Researcher: The target is a YCII-related domain-containing protein, or possibly one domain of it: MRVMVMVKATPSSEAGAMPDGQLLADMGRYNEELVKAGVMLAGEGLHPSSRGVRVRFSGSTRTVTDGPFTETHELVAGFWLWQVRSMEEAIEWVRRCPNPMPEDSEIEIRPVFEAEDFGPEFTPELREQEERLRQTLASRG

The starting design is an 83-residue minibinder: GFLSEANEFTFKFYASFFTNEEIREAAERIYAFLRNGGEDEGITYEDLLEMDEDEFYDLFEIDEDAPQAEKAYEFFRVFVDMR

Co-folded model of the target and the binder:
Amino acid sequence: MRVMVMVKATPSSEAGAMPDGQLLADMGRYNEELVKAGVMLAGEGLHPSSRGVRVRFSGSTRTVTDGPFTETHELVAGFWLWQVRSMEEAIEWVRRCPNPMPEDSEIEIRPVFEAEDFGPEFTPELREQEERLRQTLASRG
Amino acid sequence: GFLSEANEFTFKFYASFFTNEEIREAAERIYAFLRNGGEDEGITYEDLLEMDEDEFYDLFEIDEDAPQAEKAYEFFRVFVDMR
């Protein structure tokens, strides 16, 4: 199963406060373990929400709002995409993670939809179309 | 190169925290250099281990008085020392 693993923002990350070298080294070793185990599929860091934009959809209207945004606990500072056998395995990997921030922080784990999770409205034709698109994007890569 | 796959991710994740525009641009140059193993500059890994702060600023075109300049050097040192 695939999981999206979200490092939630903190006041430090929103302010752009760089962690010390020990934190960086500990996270580097942890990420090396993820790669060696074949768990890490992708991952990125995100700039603070002051660099972000929201576009609100309301009827035919599109309203642009510049950050920063106030819901810090709902903001994402970075993420991984992992390949794991179960949610229990994902939780165990996160329990072993060093704190990625220089203060109390939170990591959210969310399962990614797989083809078997879709109901009867997701027809075989739509599944085949999605799979062909994924293969096309991978081949251009 | 001087960066493993795991260290490329770790670098990009924390480099996103830099707020000074000049330092963010420099971080892109540092990343490209470390990923490519310094081949464009003729610099060995041993040279990096011995590189001081002033040499770092010259190599990556960083104003030593820029906000976060010293932090950028410390950041660079972490990834060199972890290899």

Where do they meet?

Modeller: The binder's first helix lies across target helix residues such as Met27 and Asn31 and strand residues including Gly43 to Leu46. Its second helix approaches the target's His47 and Arg51, and its fifth lies against Met18 and Leu24. Every structure and every conclusion about binding here is computed, not measured.

Researcher: Relative to that start, our current lead, is the binder variant with Asn7Asp and Ser16Asp tighter or looser?

Modeller: Looser, by prediction. In the first helix, binder Ser16 hydrogen-bonds to the target's Leu46 backbone, while its own backbone bonds to His47. Asp16 stays near both residues but loses those bonds. Position 7 gives up only a glancing touch on target Gly28, so I suspect position 16, though the swaps aren't separated.

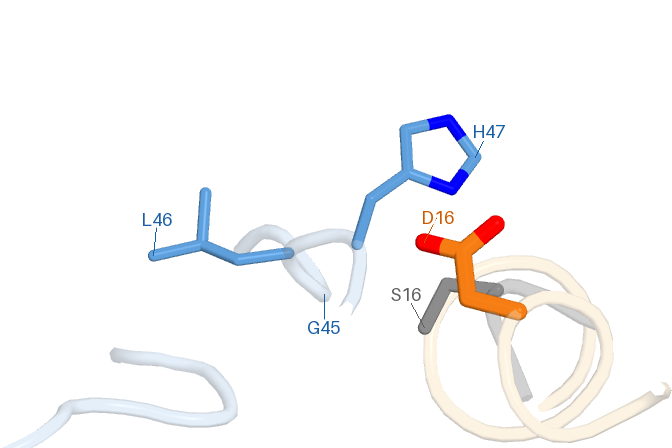
Ser16Asp beside target Gly45, Leu46 and His47, with the old side chain gray, the new one orange and target residues blue. Here and below, any dashes link polar atoms that lie close in one sampled model; some don't hold up in repeat predictions, and the text doesn't count them.

Researcher: What are Tyr14Phe and Phe17Val likely to do to binding?

Modeller: Likely diminish it greatly, and the variant can't be placed reliably. Binder Tyr14 nestles among target Pro19, Leu23, Leu24 and Met27 and hydrogen-bonds to the Pro100 backbone. Phenylalanine lacks the hydroxyl for that bond. Valine, meanwhile, has less reach than binder Phe17, which meets target Ser13, Pro19 and Met101. Either loss could matter.

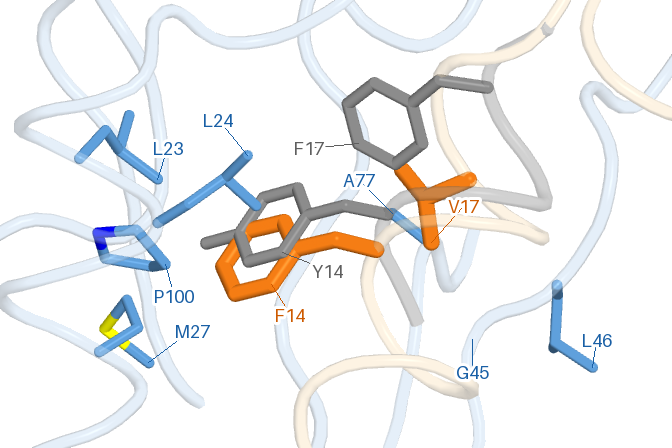
Tyr14Phe and Phe17Val, with target residues including Leu23, Leu24, Met27 and Pro100.

Researcher: If you tried Ala6Lys and Ser16Pro, what would you anticipate?

Modeller: A decline in predicted binding. Binder Ala6 rests against target Asn31 and Glu32; lysine gains a salt bridge to Glu32 but leaves Asn31. Pro16 keeps the backbone bond to target His47 and loses the bond to Leu46. Proline also tends to strain helices, so its costs may outweigh the new charge pair.

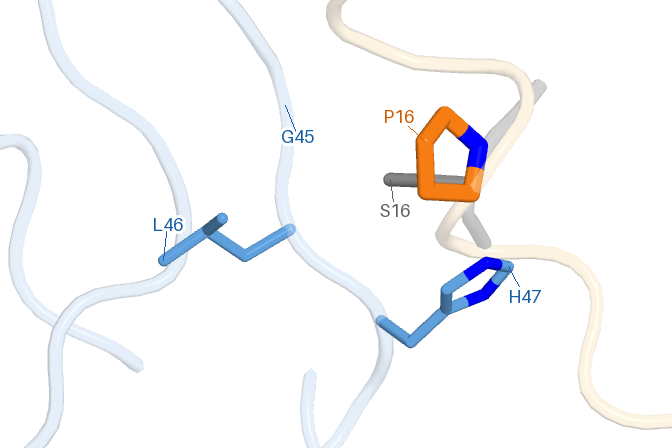
Ser16Pro beside target Gly45, Leu46 and His47.

Researcher: Would a variant with Ala6Phe and Phe13Tyr outcompete the current lead?

Modeller: No, it would plausibly lose by a wide margin, and no dependable bound arrangement emerges. Binder Phe13 lies on target Val7, Gly45 and Gly78, where the glycines leave a flat surface for a ring. An added hydroxyl might be buried there without a partner, or the bulky Phe6 might crowd the target's helix.

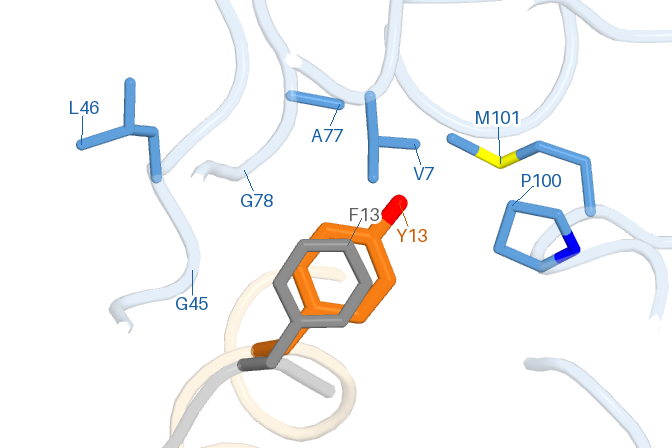
Phe13Tyr, with target residues including Val7, Gly45, Ala77 and Gly78.

Researcher: Would Ser16Asn with Lys71Arg be expected to raise or lower binding?

Modeller: Lower it, most likely. Binder Asn16 bonds to the target's Gly45 backbone, giving up serine's bonds to Leu46 and His47. In the fifth helix, Lys71 has no lasting contact, whereas Arg71 touches target Met18 and bonds to its backbone. That gain appears insufficient. Aspartate, proline and asparagine all lose the Leu46 bond, suggesting that serine's short hydroxyl suits this spot.

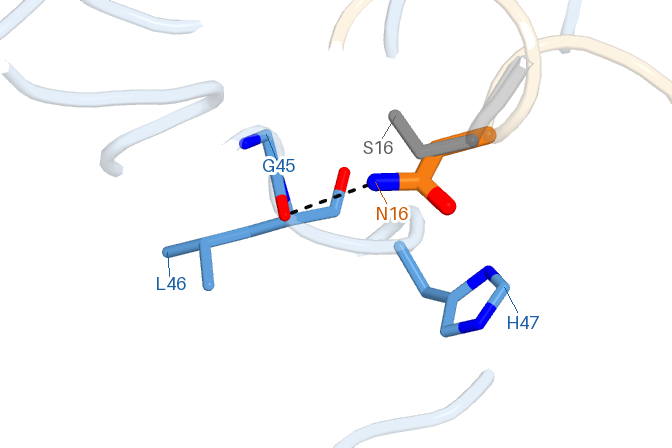
Ser16Asn beside target Gly45, Leu46 and His47.

Researcher: Is the variant with Ala6Arg and Tyr14His tighter or looser than the current lead?

Modeller: Much looser in the prediction, with its position unresolved. Histidine is shorter and more polar than binder Tyr14, so it may neither fill the hydrophobic pocket nor reach the target's Pro100 backbone. Arg6 also puts a long chain where alanine fits against target Asn31 and Glu32, and may share the blame.

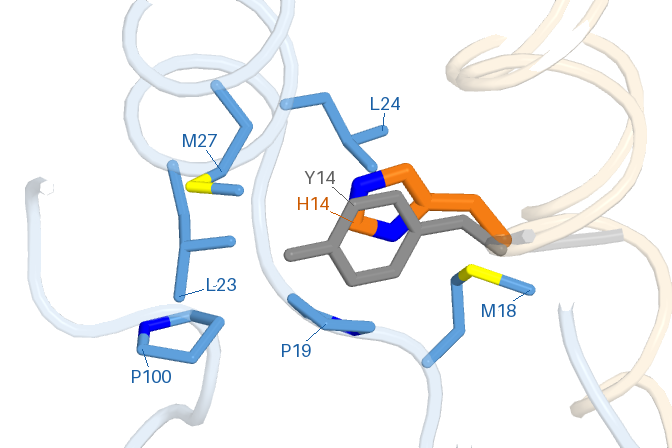
Tyr14His, overlaid on the earlier design's pose, with target Pro19, Leu23, Leu24, Met27 and Pro100.

Researcher: What are Phe9Asn and Phe13Tyr likely to do?

Modeller: Likely weaken binding severely; no convincing complex forms. Binder Phe9 spans target Asn31, Met40, Gly43, Glu44 and Trp80, a surface that small, polar asparagine could hardly cover. Tyr13 again brings a hydroxyl to the patch around target Val7, but having always come with another swap, it can't be judged alone.

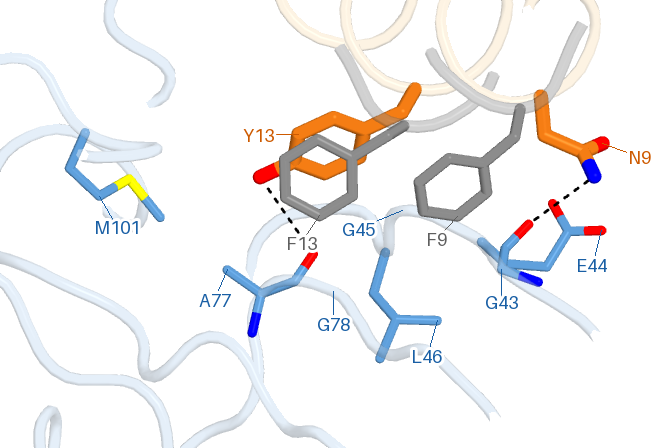
Phe13Tyr and Phe9Asn, with target residues including Gly43, Glu44, Gly45 and Gly78.

Researcher: What outcome would you anticipate from Phe9Tyr with Thr10Tyr?

Modeller: A steep predicted decline, without a trustworthy placement. Binder Thr10 sits against target Met27 and Gly28 and hydrogen-bonds to Asn31. Helices approach closely at a glycine, so a tyrosine ring may not fit there. Tyr9 is the gentler change chemically, keeping its ring, although this pair can't separate the two.

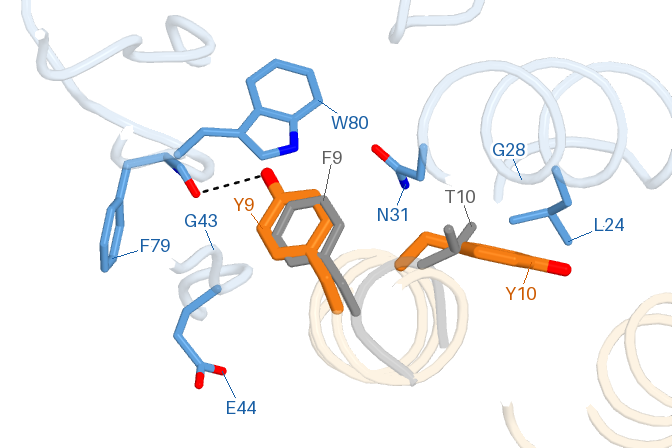
Phe9Tyr and Thr10Tyr, with target residues including Gly28, Asn31, Gly43 and Trp80.

Researcher: Would Tyr14Arg with Phe75Met outcompete the current lead?

Modeller: No, it would plausibly fall far behind, and where it would sit is unclear. Arginine brings charge into binder Tyr14's largely nonpolar pocket, while Met75 removes a fifth-helix ring from target Met18 and Leu24. Every variant replacing Tyr14 fares badly, which suggests that both ring and hydroxyl matter, though each carries a second swap.

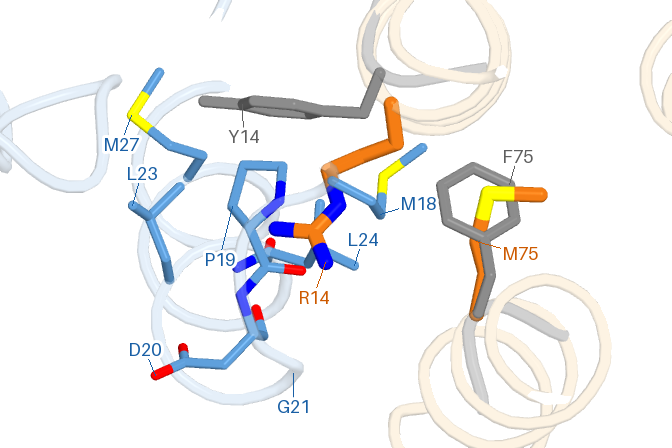
Tyr14Arg and Phe75Met, overlaid on the earlier design's pose, with target Met18, Pro19, Leu23, Leu24 and Met27.

Researcher: Would you expect Glu5Gln and Arg24Asn to raise or lower binding?

Modeller: Raise it, most likely, so this variant becomes the current lead. Binder Arg24, in the second helix, leans on target His47 but holds its positive charge near Arg51. Neutral Asn24 only brushes them, presumably easing the repulsion. Gln5 settles against hydrophobic target Val35, which the charged glutamate just grazes. Either swap may help, despite binder Phe17 losing contact with target Pro19.

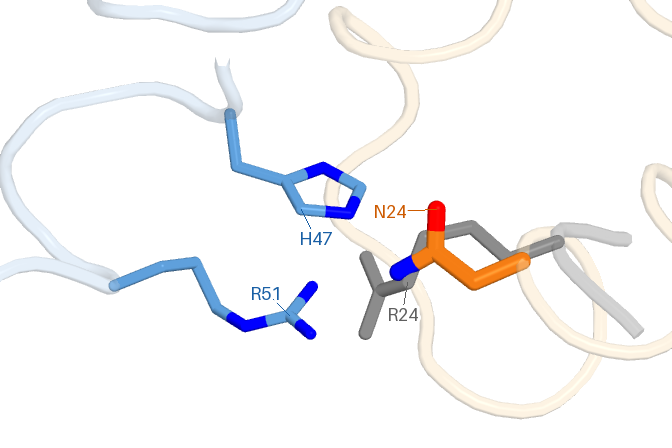
Arg24Asn beside target His47 and Arg51.

Researcher: Against that new lead, is a variant adding Phe9Tyr and Val78Ala tighter or looser?

Modeller: Tighter, as modelled, and both swaps are carried forward. Binder Tyr9 keeps target Met40 and Gly43 and adds Ala42, leaving Asn31, Glu44 and Trp80. Ala78 releases target Gly21 but retains Leu24, which binder Phe79 and Met82 now also reach. The smaller side chain may let the fifth helix settle closer, though neither swap earns sole credit. Since tyrosine is tolerated at position 9 here, Thr10Tyr looks the likelier cause of the earlier loss.

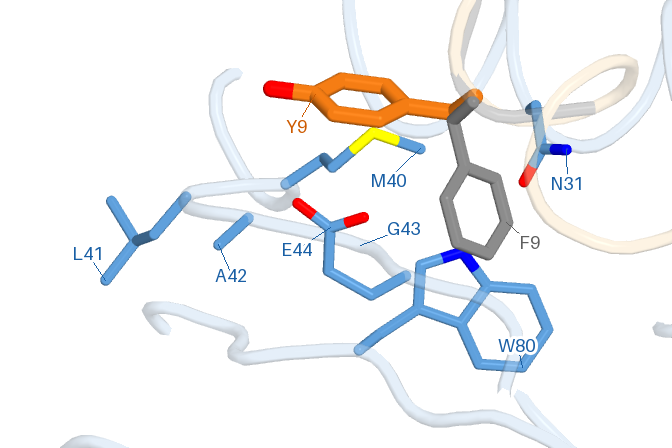
Phe9Tyr, with target residues including Met40, Ala42, Gly43 and Trp80.

Researcher: What are Ser16Tyr and Asn24Leu likely to do to this lead?

Modeller: Likely cut binding drastically, leaving no credible docked structure. In the current lead, binder Asn24 hydrogen-bonds to target Arg51, which leucine's side chain can't do. Tyrosine is also probably too long to reproduce binder Ser16's bond to the target's Leu46 backbone.

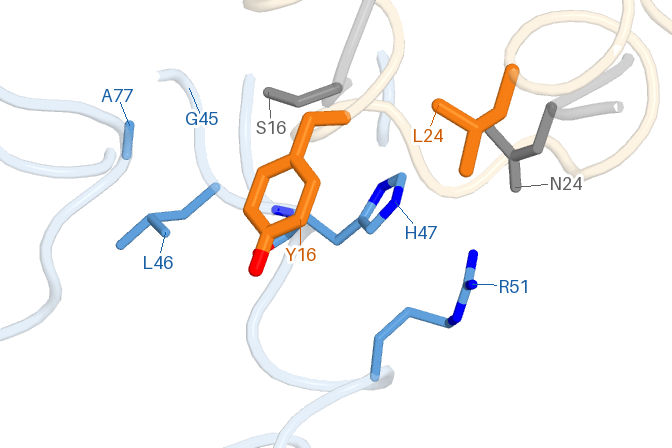
Ser16Tyr and Asn24Leu, overlaid on the earlier design's pose, with target Gly45, Leu46, His47 and Arg51.

Researcher: If you tried Thr10Gln and Phe75Trp, what would you anticipate?

Modeller: A large decline in predicted binding. Binder Gln10 bonds to the backbone of target Leu24 and Gly28 but abandons threonine's bond to Asn31. Trp75 keeps target Met18 and loses contact with Leu24. Both replacements are bigger and may disturb a close fit, which extra hydrogen bonds needn't repair.

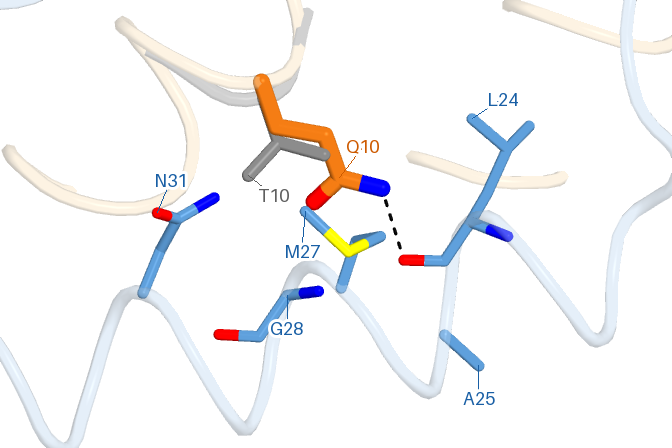
Thr10Gln, with target Leu24, Met27, Gly28 and Asn31.

Researcher: Would Phe17Tyr with Asn24Thr outcompete the current lead?

Modeller: No, it would plausibly lose heavily. Binder Thr24 still bonds to target Arg51. Tyr17 keeps target Ser13, Met18 and Met101, and trades Ala77 for Gly16 and Pro19. Burying its hydroxyl might be costly, but these contacts don't explain so large a drop.

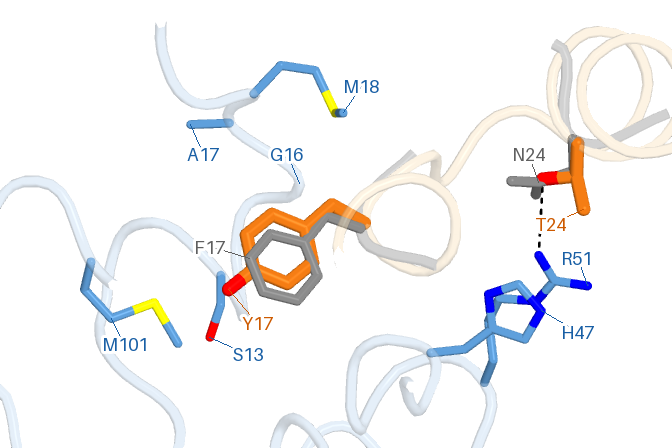
Phe17Tyr and Asn24Thr, with target residues including Ser13, Met18, Arg51 and Met101.

Researcher: Would Phe13Leu and Phe79Tyr be expected to raise or lower binding?

Modeller: Lower it sharply, most likely. In the current lead, binder Phe13 covers target Val7, Gly45, Ala77 and Gly78. Leucine loses Val7 and merely skims the rest, along with Met27. Tyr79 likewise retains only a faint touch on target Leu24. Looser hydrophobic packing at both places could account for the result.

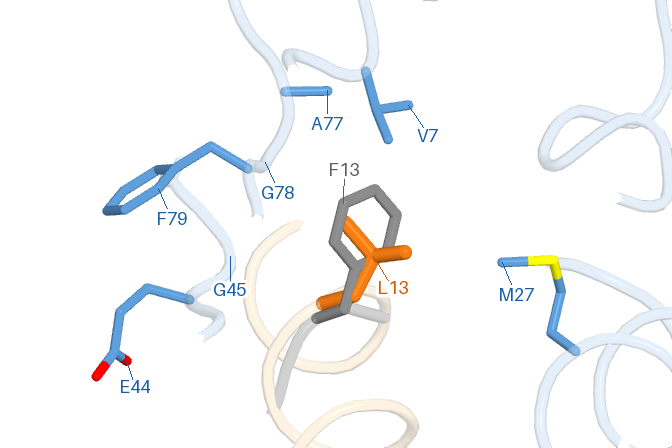
Phe13Leu, with target residues including Val7, Gly45, Ala77 and Gly78.

Researcher: Is the variant with Tyr9Trp and Phe79Pro tighter or looser?

Modeller: Far looser, by prediction. Binder Trp9 bonds to the target's Gly43 backbone and reaches Asn31, Glu44 and Trp80, but leaves Met40 and Ala42. Pro79 makes no lasting contact and may distort the fifth helix, where binder Met82 loses target Leu24 and Ala25. The salt bridge from binder Lys12 to target Glu44 also disappears. Binder Thr10 gains target Leu24 and Phe75 gains Pro19, apparently without compensating.

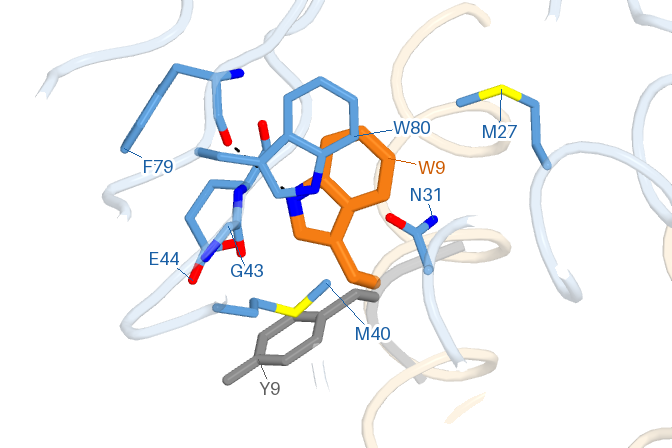
Tyr9Trp, with target residues including Asn31, Met40, Gly43, Glu44 and Trp80.

Researcher: Which design comes out best overall?

Modeller: The one carrying Glu5Gln, Phe9Tyr, Arg24Asn and Val78Ala. It is predicted to bind far better than the start, with a confidently modelled interface: GFLSQANEYTFKFYASFFTNEEINEAAERIYAFLRNGGEDEGITYEDLLEMDEDEFYDLFEIDEDAPQAEKAYEFFRAFVDMR

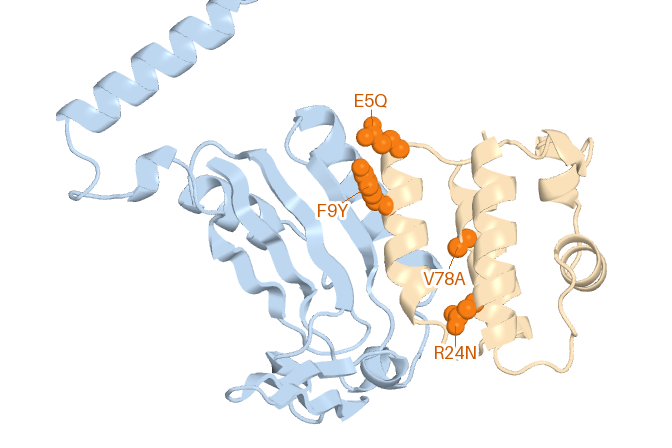
The whole final complex, with the target pale blue, the binder pale orange and side chains that differ from the start as orange spheres.

Researcher: So what does this target want from a binder?

Modeller: The predictions favor an aromatic face on the binder's first helix: Tyr9 against target Met40 to Gly43, Phe13 over Val7 and the strand glycines, Tyr14 in the hydrophobic pocket with its bond to Pro100, and Phe17 by Met18 and Met101. Among those rings, they favor small binder residues: Ala6, Thr10 bonding to target Asn31, and Ser16 bonding to the Leu46 backbone.

Around that core, the best design pairs binder Lys12 with target Glu44, and sets neutral Gln5 by Val35 and Asn24 by Arg51. Its fifth helix surrounds target Leu24 with Phe75, a small Ala78, Phe79 and Met82.

The predictions argue against positive charge near target Arg51, bulk at binder positions 6, 10 and 16, prolines in the contacting helices, and shrinking the rings or altering the hydroxyl pattern at 13, 14 and 17. Because the swaps come in pairs, each of these preferences remains an inference.